A methionine on one of the target's helices lies in the middle of the site considered here, with a proline and a valine about a turn away on either side and strand residues nearby. The target is a DUF4286 domain-containing protein from Flavobacteriales, and the binder is a nanobody. All structures and binding outcomes are computed predictions, and none comes from an experiment.

Target sequence: MRQISFNRRSNRILYNITISLEARIFPEWLAFMKENHIPKVFETGCFSGYKICRIIDESTKNYSVSLQYFAVNEEKFRLYSKEFAPSLQMEYSVRFGSNAPAFTTVLHALEEGEIASEIEPSKN

Starting nanobody: EVQLVESGGGLVQAGGSLRLFCAASGFTVSGYEMAWLRQAPGKRREWVALIDFEGSTPYADSVKDRFTISRDNAKNTVSLQMNSLKPEDTAIYFCARWDGFTIGLWGQGTQVTVSS

Modelled complex:
Amino acid sequence: MRQISFNRRSNRILYNITISLEARIFPEWLAFMKENHIPKVFETGCFSGYKICRIIDESTKNYSVSLQYFAVNEEKFRLYSKEFAPSLQMEYSVRFGSNAPAFTTVLHALEEGEIASEIEPSKN
Amino acid sequence: EVQLVESGGGLVQAGGSLRLFCAASGFTVSGYEMAWLRQAPGKRREWVALIDFEGSTPYADSVKDRFTISRDNAKNTVSLQMNSLKPEDTAIYFCARWDGFTIGLWGQGTQVTVSS
Repeated sequence: MRQISFNRRSNRILYNITISLEARIFPEWLAFMKENHIPKVFETGCFSGYKICRIIDESTKNYSVSLQYFAVNEEKFRLYSKEFAPSLQMEYSVRFGSNAPAFTTVLHALEEGEIASEIEPSKN
Repeated sequence: EVQLVESGGGLVQAGGSLRLFCAASGFTVSGYEMAWLRQAPGKRREWVALIDFEGSTPYADSVKDRFTISRDNAKNTVSLQMNSLKPEDTAIYFCARWDGFTIGLWGQGTQVTVSS
């Protein structure tokens, strides 16, 4: 029997940013994000992690990317949104706003889980 | 046609003040977040000031407490009051319409030159 463990942090805020760009821009965009922008976002203390994913869409040649930040908590996300997001987003816009436009989706994680093991060897 | 037209630039001595104006046509400034950007010779364009829907006004660190952005919805204008000007403030200043991640409209810019 498989075990599923469920995450107890069901009220986590996920700050998702969807970016559309041409594939030829992606290496420069990624370098800027990893070397400059994301470190500044984390210096705020409002997020605990991030994920960058390519959005797979067979109907288009666009290279769409999801950048998802994991907020420490709701209070920290509200602080980020009010005090830090405008300047950081404007800095992004000045650098990439015409070549890699983006929009945001704020997600409230309701539930998550994972399979603990496929097969448990013998245990007591 | 949507347009932004900046004015009020000029030559000013260090320590002086200058007020820039941005006139919008074809849309209402109250419906957008508006910004001032600047570009000095040989440098990348940088942001200076922003005014959001709620009237909150973030500033770049280099101009904080010296510059003030404001919006006049009746005149459909955005302005930038610049005090305690430094030679480092010399740049072309642009008014821009911002949607949070995209700058979809700029003006032609107005030159500000601060002499030492």

Numbering is sequential along each chain and follows no antibody scheme. Initially, the binder's CDR3 residues Trp98 and Ile103 and framework Trp47 lie along the target helix around Met90, while Phe101 of CDR3 reaches the strands. Each step mutates the parent, the best design so far, which is replaced only when a variant improves on it.

The takeaway for Ala35Phe in CDR1 is that predicted binding deteriorates sharply. Alanine only grazes the target's Met90, and the variant cannot be placed reliably, perhaps because a ring does not fit there.

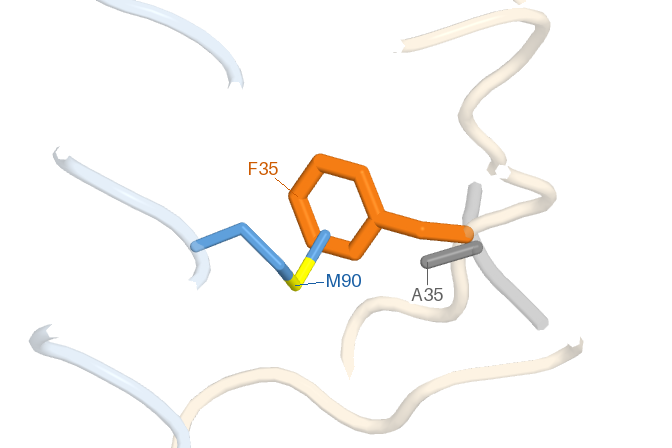
Ala35Phe beside target Met90, with the old side chain gray, the new one orange and the target's residues blue. Only one of the repeated predictions is pictured each time, with dashes for its possible hydrogen bonds; the description keeps to bonds found in a majority of the models.

Introduced together, Pro58His, Phe101Gly and Thr102Ser compromise predicted affinity. Glycine removes a ring that rests against target Ile17, Gln89, Tyr92, Ala102 and Thr104, whereas the other two positions make only marginal contact. With no dependable model of the complex, the cause stays unassigned.

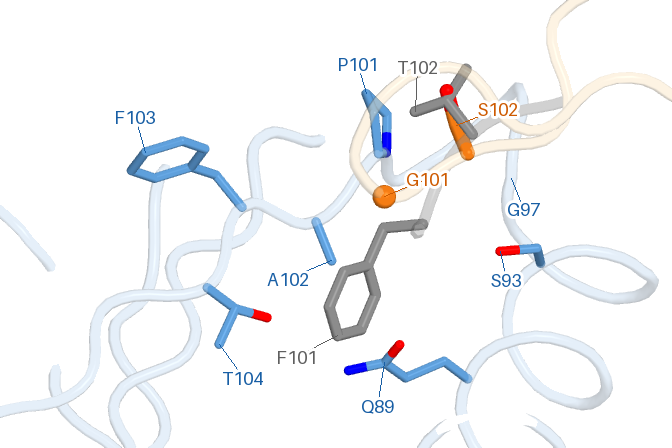
Phe101Gly and Thr102Ser near target Gln89, Ser93 and Thr104.

The variant combining Pro58Leu, Trp98Glu and Thr102Gln shows a large predicted loss of affinity and no settled binding mode. Trp98 covers target Pro86, Gln89 and Met90 and hydrogen-bonds to Ser93. A carboxylate plausibly suits that partly nonpolar surface poorly, although its effect is not isolated.

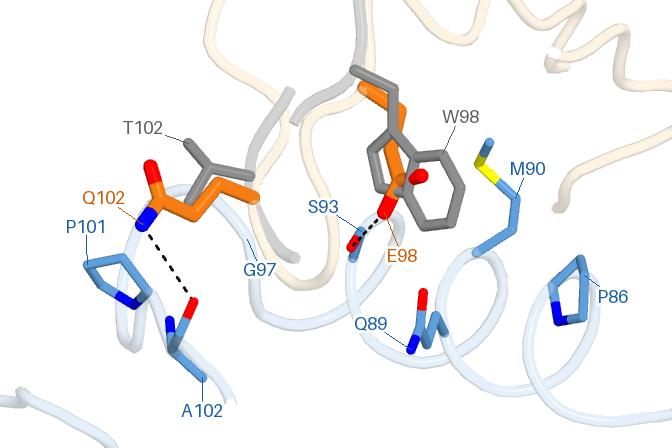
Trp98Glu and Thr102Gln near target Pro86, Met90 and Ser93.

With Leu50Tyr, Phe101Leu and Thr102Tyr, modelled binding deteriorates greatly. The CDR2 leucine against target Pro86 becomes bulkier, the ring facing the strands disappears, and a peripheral threonine turns aromatic. The resulting geometry is too uncertain to separate these effects.

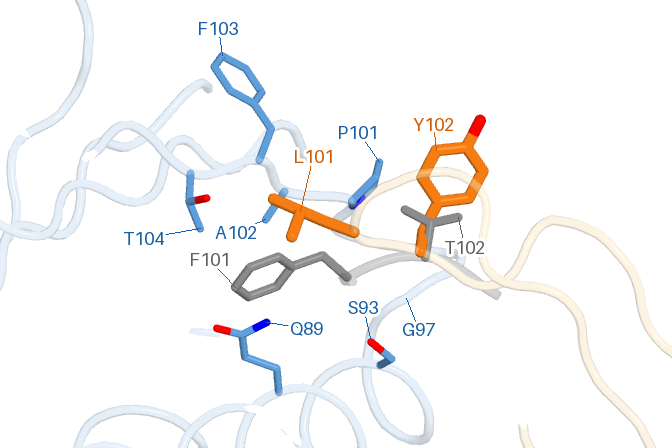
Phe101Leu and Thr102Tyr, superposed on the parent's pose, near target Gln89 and Ser93.

On its own, Leu50Ser leaves expected affinity severely compromised, with no well-defined complex. Serine is short and polar, so it probably cannot replace leucine's hydrophobic contact with the ring of target Pro86.

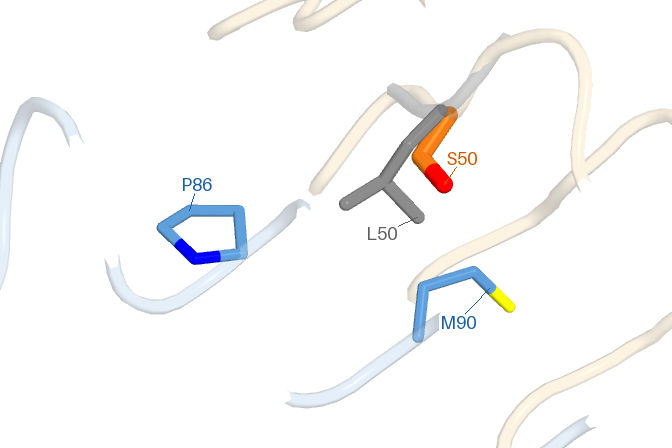
Leu50Ser, laid onto the parent's pose, beside target Pro86 and Met90.

The variant with Ala35Glu, Phe101Tyr and Thr102Ser suffers a large predicted loss, and its placement is unresolved. A charge beside target Met90, where the binder had alanine, may be costly, but the CDR3 mutations could also contribute.

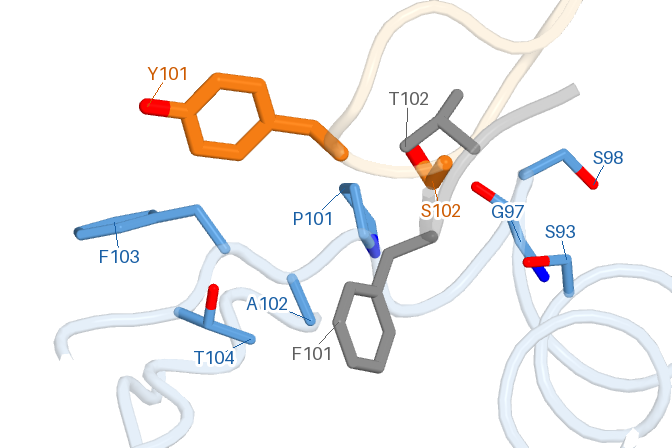
Phe101Tyr and Thr102Ser, overlaid on the parent's pose, near target Ser93 and Ala102.

For Glu33Asn, Pro58Arg and Thr102Asp, the result is that predicted binding improves, and all three pass into the new parent. In CDR2, proline only brushes target Pro86, whereas Arg58 lies against target Glu83, forms a salt bridge with it and hydrogen-bonds to the backbone of Lys82 and Glu83. Arginine suits this spot because its charged tip can serve a carboxylate and carbonyl oxygens at once. It is the likeliest contributor, though untested alone: position 33 in CDR1 has no lasting contact before or after, and Asp102 just grazes target Ser93. Elsewhere, the binder's Leu50 and Ile103 gain contact with target Met90, and framework Leu37 with Val94, while Trp98 lets go of target Gln89 and Ser93.

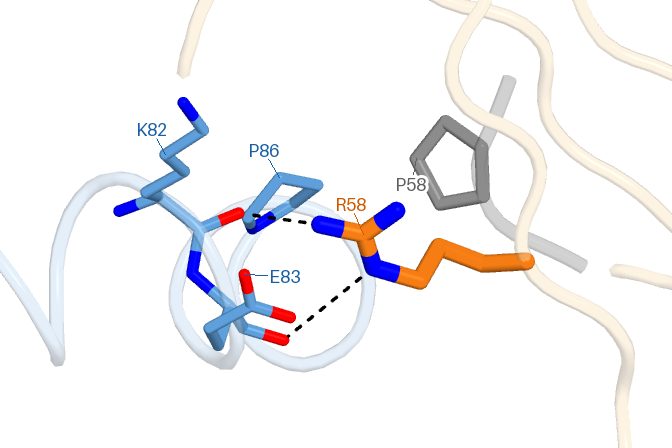
Pro58Arg with target Lys82, Glu83 and Pro86.

Placed in this new parent, Leu50Trp lowers computed affinity. Leucine touches target Pro86, Ser87 and Met90; tryptophan keeps Pro86 and hydrogen-bonds to Ser87 but leaves Met90. The binder's Arg58 also loses its bond to the Lys82 backbone, suggesting that the extra bulk disturbs the neighbouring fit.

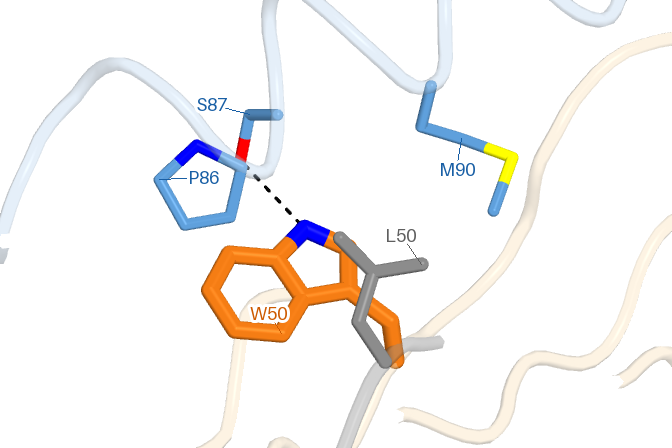
Leu50Trp with target Pro86, Ser87 and Met90.

The Phe101Asn variant is predicted to be roughly at parity with the parent and is not adopted. Asparagine gives up the ring's extensive packing, keeps the main-chain hydrogen bond to target Ser93 and adds a bond to the backbone of target Ala102. The binder's Trp98 regains Gln89 and Ser93, which may compensate, although Leu50 and Ile103 leave target Met90 and Arg58 loses its bond to the Glu83 backbone.

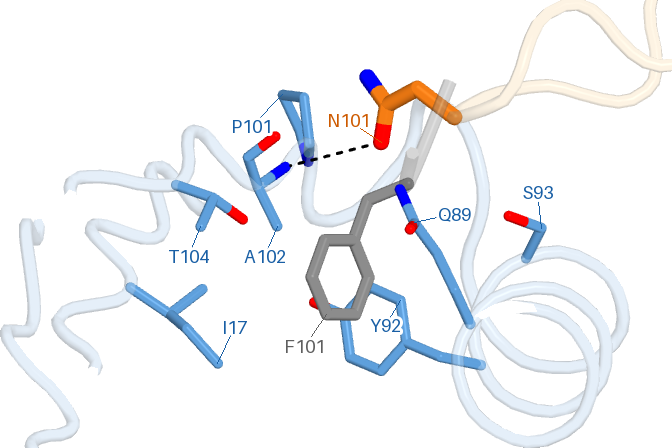
Phe101Asn among target Ile17, Tyr92, Ser93 and Ala102.

With Phe101Asp, predicted binding holds about steady. Only the main-chain bond to target Ser93 remains at this position, and the other contacts shift as they do with asparagine. Despite its broad footprint, the ring appears dispensable in this parent.

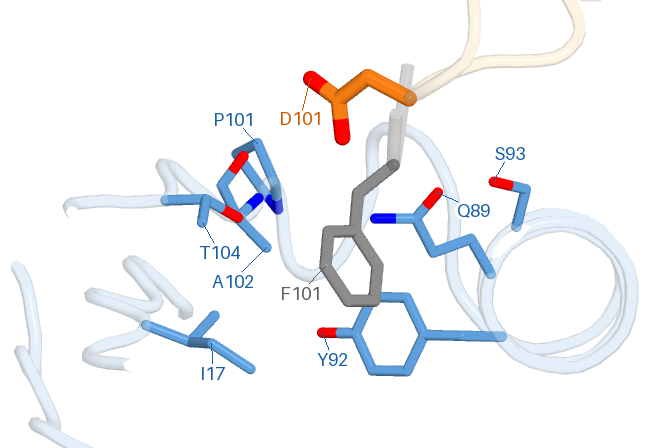
Phe101Asp among target Ile17, Tyr92 and Ser93.

Introduced into CDR3, Trp98Arg severely weakens modelled affinity and yields no trustworthy pose. The parent's tryptophan rests on target Pro86 and Met90, nonpolar partners that presumably offer nothing to offset the burial of a charge.

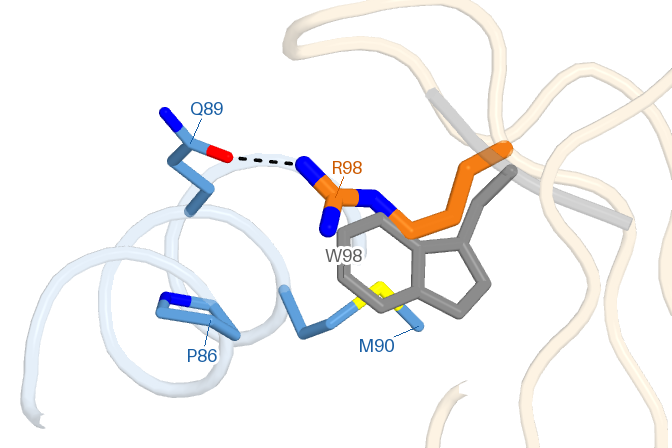
Trp98Arg beside target Pro86, Gln89 and Met90.

The variant carrying Trp98Lys, Phe101Val and Ile103Met shows a steep predicted loss, with its orientation undetermined. Lysine again brings charge toward target Met90, but the changes to Phe101 at the strands and Ile103 at target Met90, Ser93 and Val94 may share responsibility.

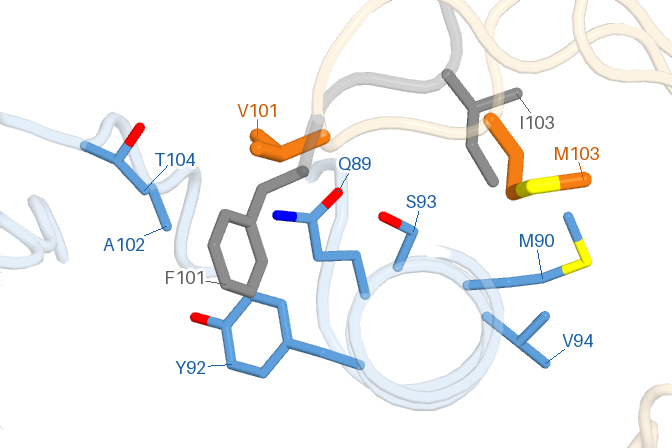
Phe101Val and Ile103Met near target Met90, Tyr92 and Val94.

The verdict on Phe101Tyr is that expected binding hardly changes, so phenylalanine stays. Tyrosine reproduces its packing and its main-chain bond to target Ser93, with no evident benefit from the hydroxyl. This hints that the earlier loss involving Phe101Tyr arose from its companion mutations, albeit in a different parent.

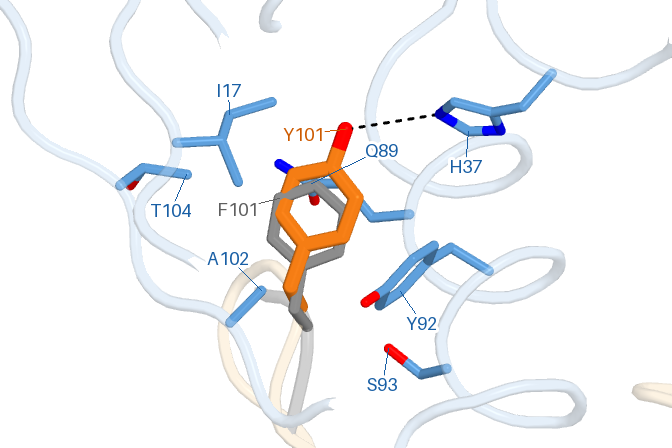
Phe101Tyr among target Ile17, His37, Gln89 and Tyr92.

Made together, Leu50Ile, Arg58Lys and Phe101Leu give a greatly reduced predicted affinity. Leu101 keeps the ring's partners, and the Asp102 backbone gains a bond to target Ser93. However, Ile50 loses target Ser87, and Lys58 retains the Glu83 salt bridge without arginine's bonds to the target backbone. Positive charge alone may therefore be insufficient, though this step cannot single out the lysine.

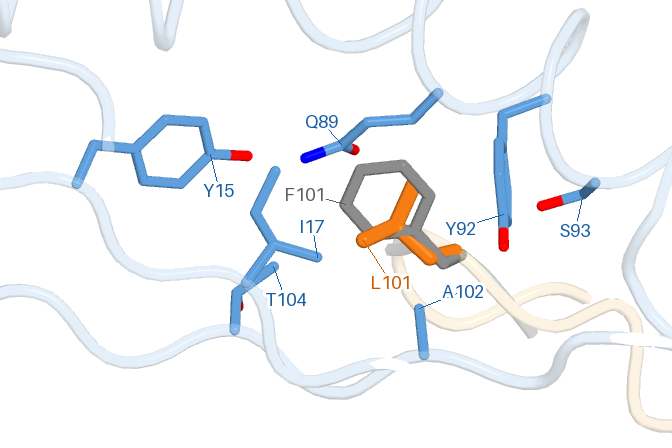
Phe101Leu among target Tyr15, Ile17 and Tyr92.

The variant with Leu50Gly, Arg58Leu and Phe101Ser registers a large computed loss in affinity and cannot be positioned with confidence. It removes both the side chain covering target Pro86 and Met90 and the charge paired with Glu83. Either may matter more than the serine, given the polar residues tolerated at binder position 101.

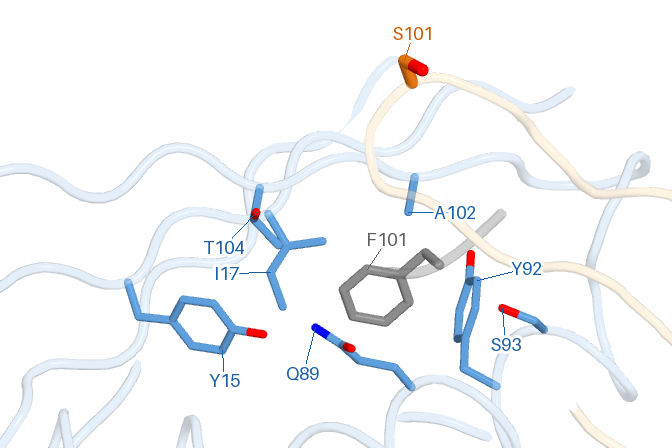
Phe101Ser, superposed on the parent's pose, near target Tyr15, Ile17 and Tyr92.

For Ile103Asn, predicted binding deteriorates markedly. Isoleucine sits against target Met90, Ser93 and Val94, while asparagine merely skims Ser93 and Gly97. The likely cost is the loss of hydrophobic cover across adjacent turns of the helix.

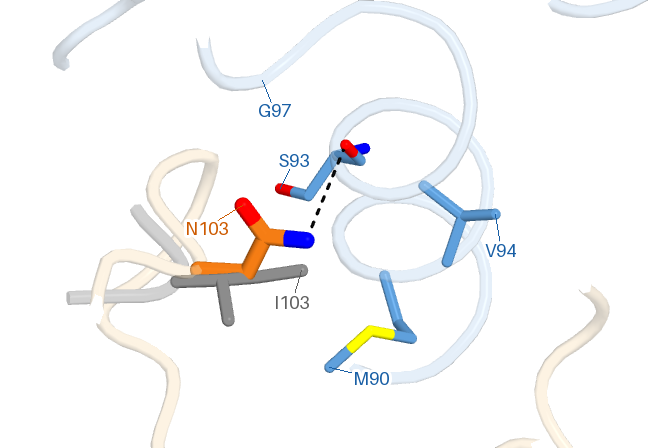
Ile103Asn with target Met90, Ser93, Val94 and Gly97.

Introduced at the same position, Ile103Gln also leaves modelled affinity far lower. The longer amide settles against target Gly97 and abandons isoleucine's partners, reinforcing the inference that Met90 and Val94 need a nonpolar neighbour.

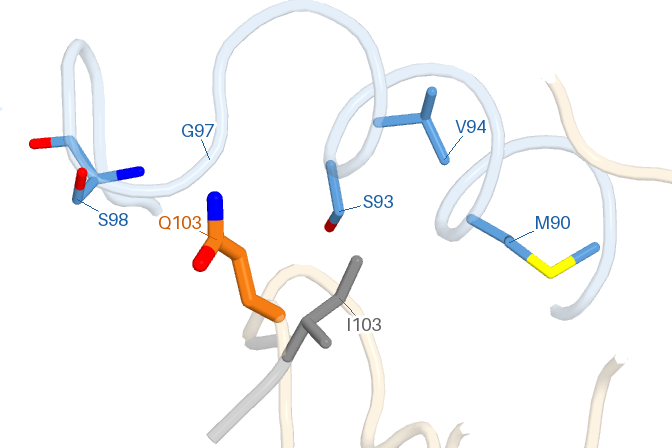
Ile103Gln with target Met90, Val94 and Gly97.

The Trp98Phe variant brings a predicted gain in affinity and becomes the parent. Phenylalanine keeps target Met90 but no longer reaches Pro86, and the binder's Leu50 slips off Met90. These contacts do not explain the gain; a smaller, wholly nonpolar ring may simply fit the methionine more easily.

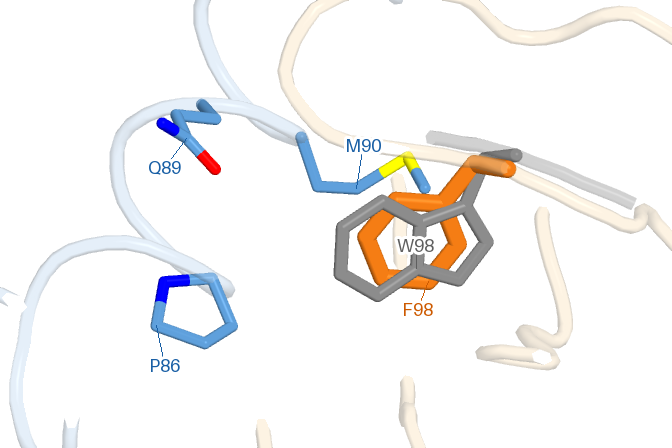
Trp98Phe beside target Pro86, Gln89 and Met90.

The takeaway for Asp52Leu in CDR2 is that predicted binding improves, and the mutation is kept. Aspartate has no persistent partner on the target, whereas leucine lies against Pro86, plausibly restoring hydrophobic cover that tryptophan once supplied. The binder's Leu50 also regains target Met90, while framework Arg45 loses its contact with Val94.

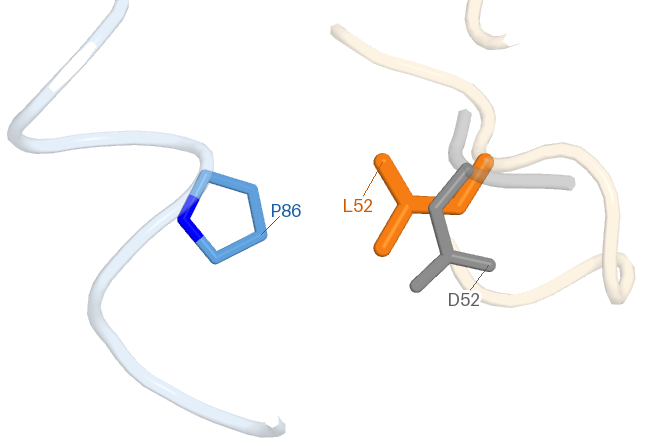
Asp52Leu beside target Pro86.

This design, carrying Glu33Asn, Asp52Leu, Pro58Arg, Trp98Phe and Thr102Asp, is the best overall. It is predicted to bind far better than the starting nanobody, and its interface is modelled with confidence.

Final sequence: EVQLVESGGGLVQAGGSLRLFCAASGFTVSGYNMAWLRQAPGKRREWVALILFEGSTRYADSVKDRFTISRDNAKNTVSLQMNSLKPEDTAIYFCARFDGFDIGLWGQGTQVTVSS

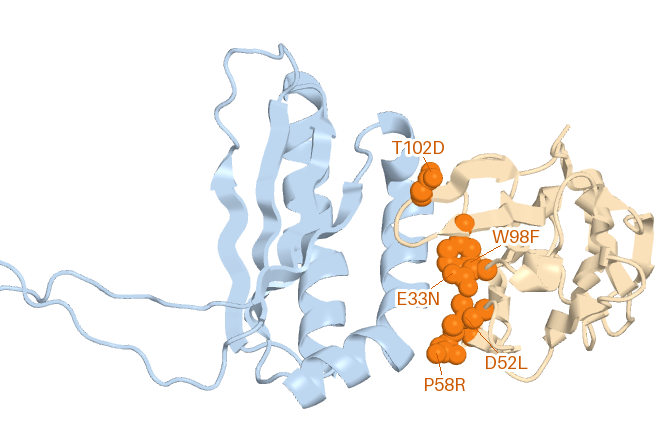
The whole final complex, with the target pale blue, the binder pale orange and side chains that differ from the start as orange spheres.

The predictions favor a binder that surrounds the target's Pro86, Met90 and Val94 with closely fitting nonpolar side chains: leucines at 50 and 52, phenylalanine at 98 and isoleucine at 103, supported by framework Leu37 and Trp47. At the edge of this patch, they favor designs with Arg58, which engages both the charge of target Glu83 and the adjoining backbone. Framework Arg44 pairs with target Glu28 but also lies against the like-charged Arg95, a balance that remains untested. Binder position 101 is permissive in the parent where it is varied alone, accepting tyrosine, asparagine or aspartate while its main-chain bond to target Ser93 persists. The changes to avoid in the binder are a bulky ring at 35, a small polar or very large residue at 50, charge at 98 and polar amides at 103.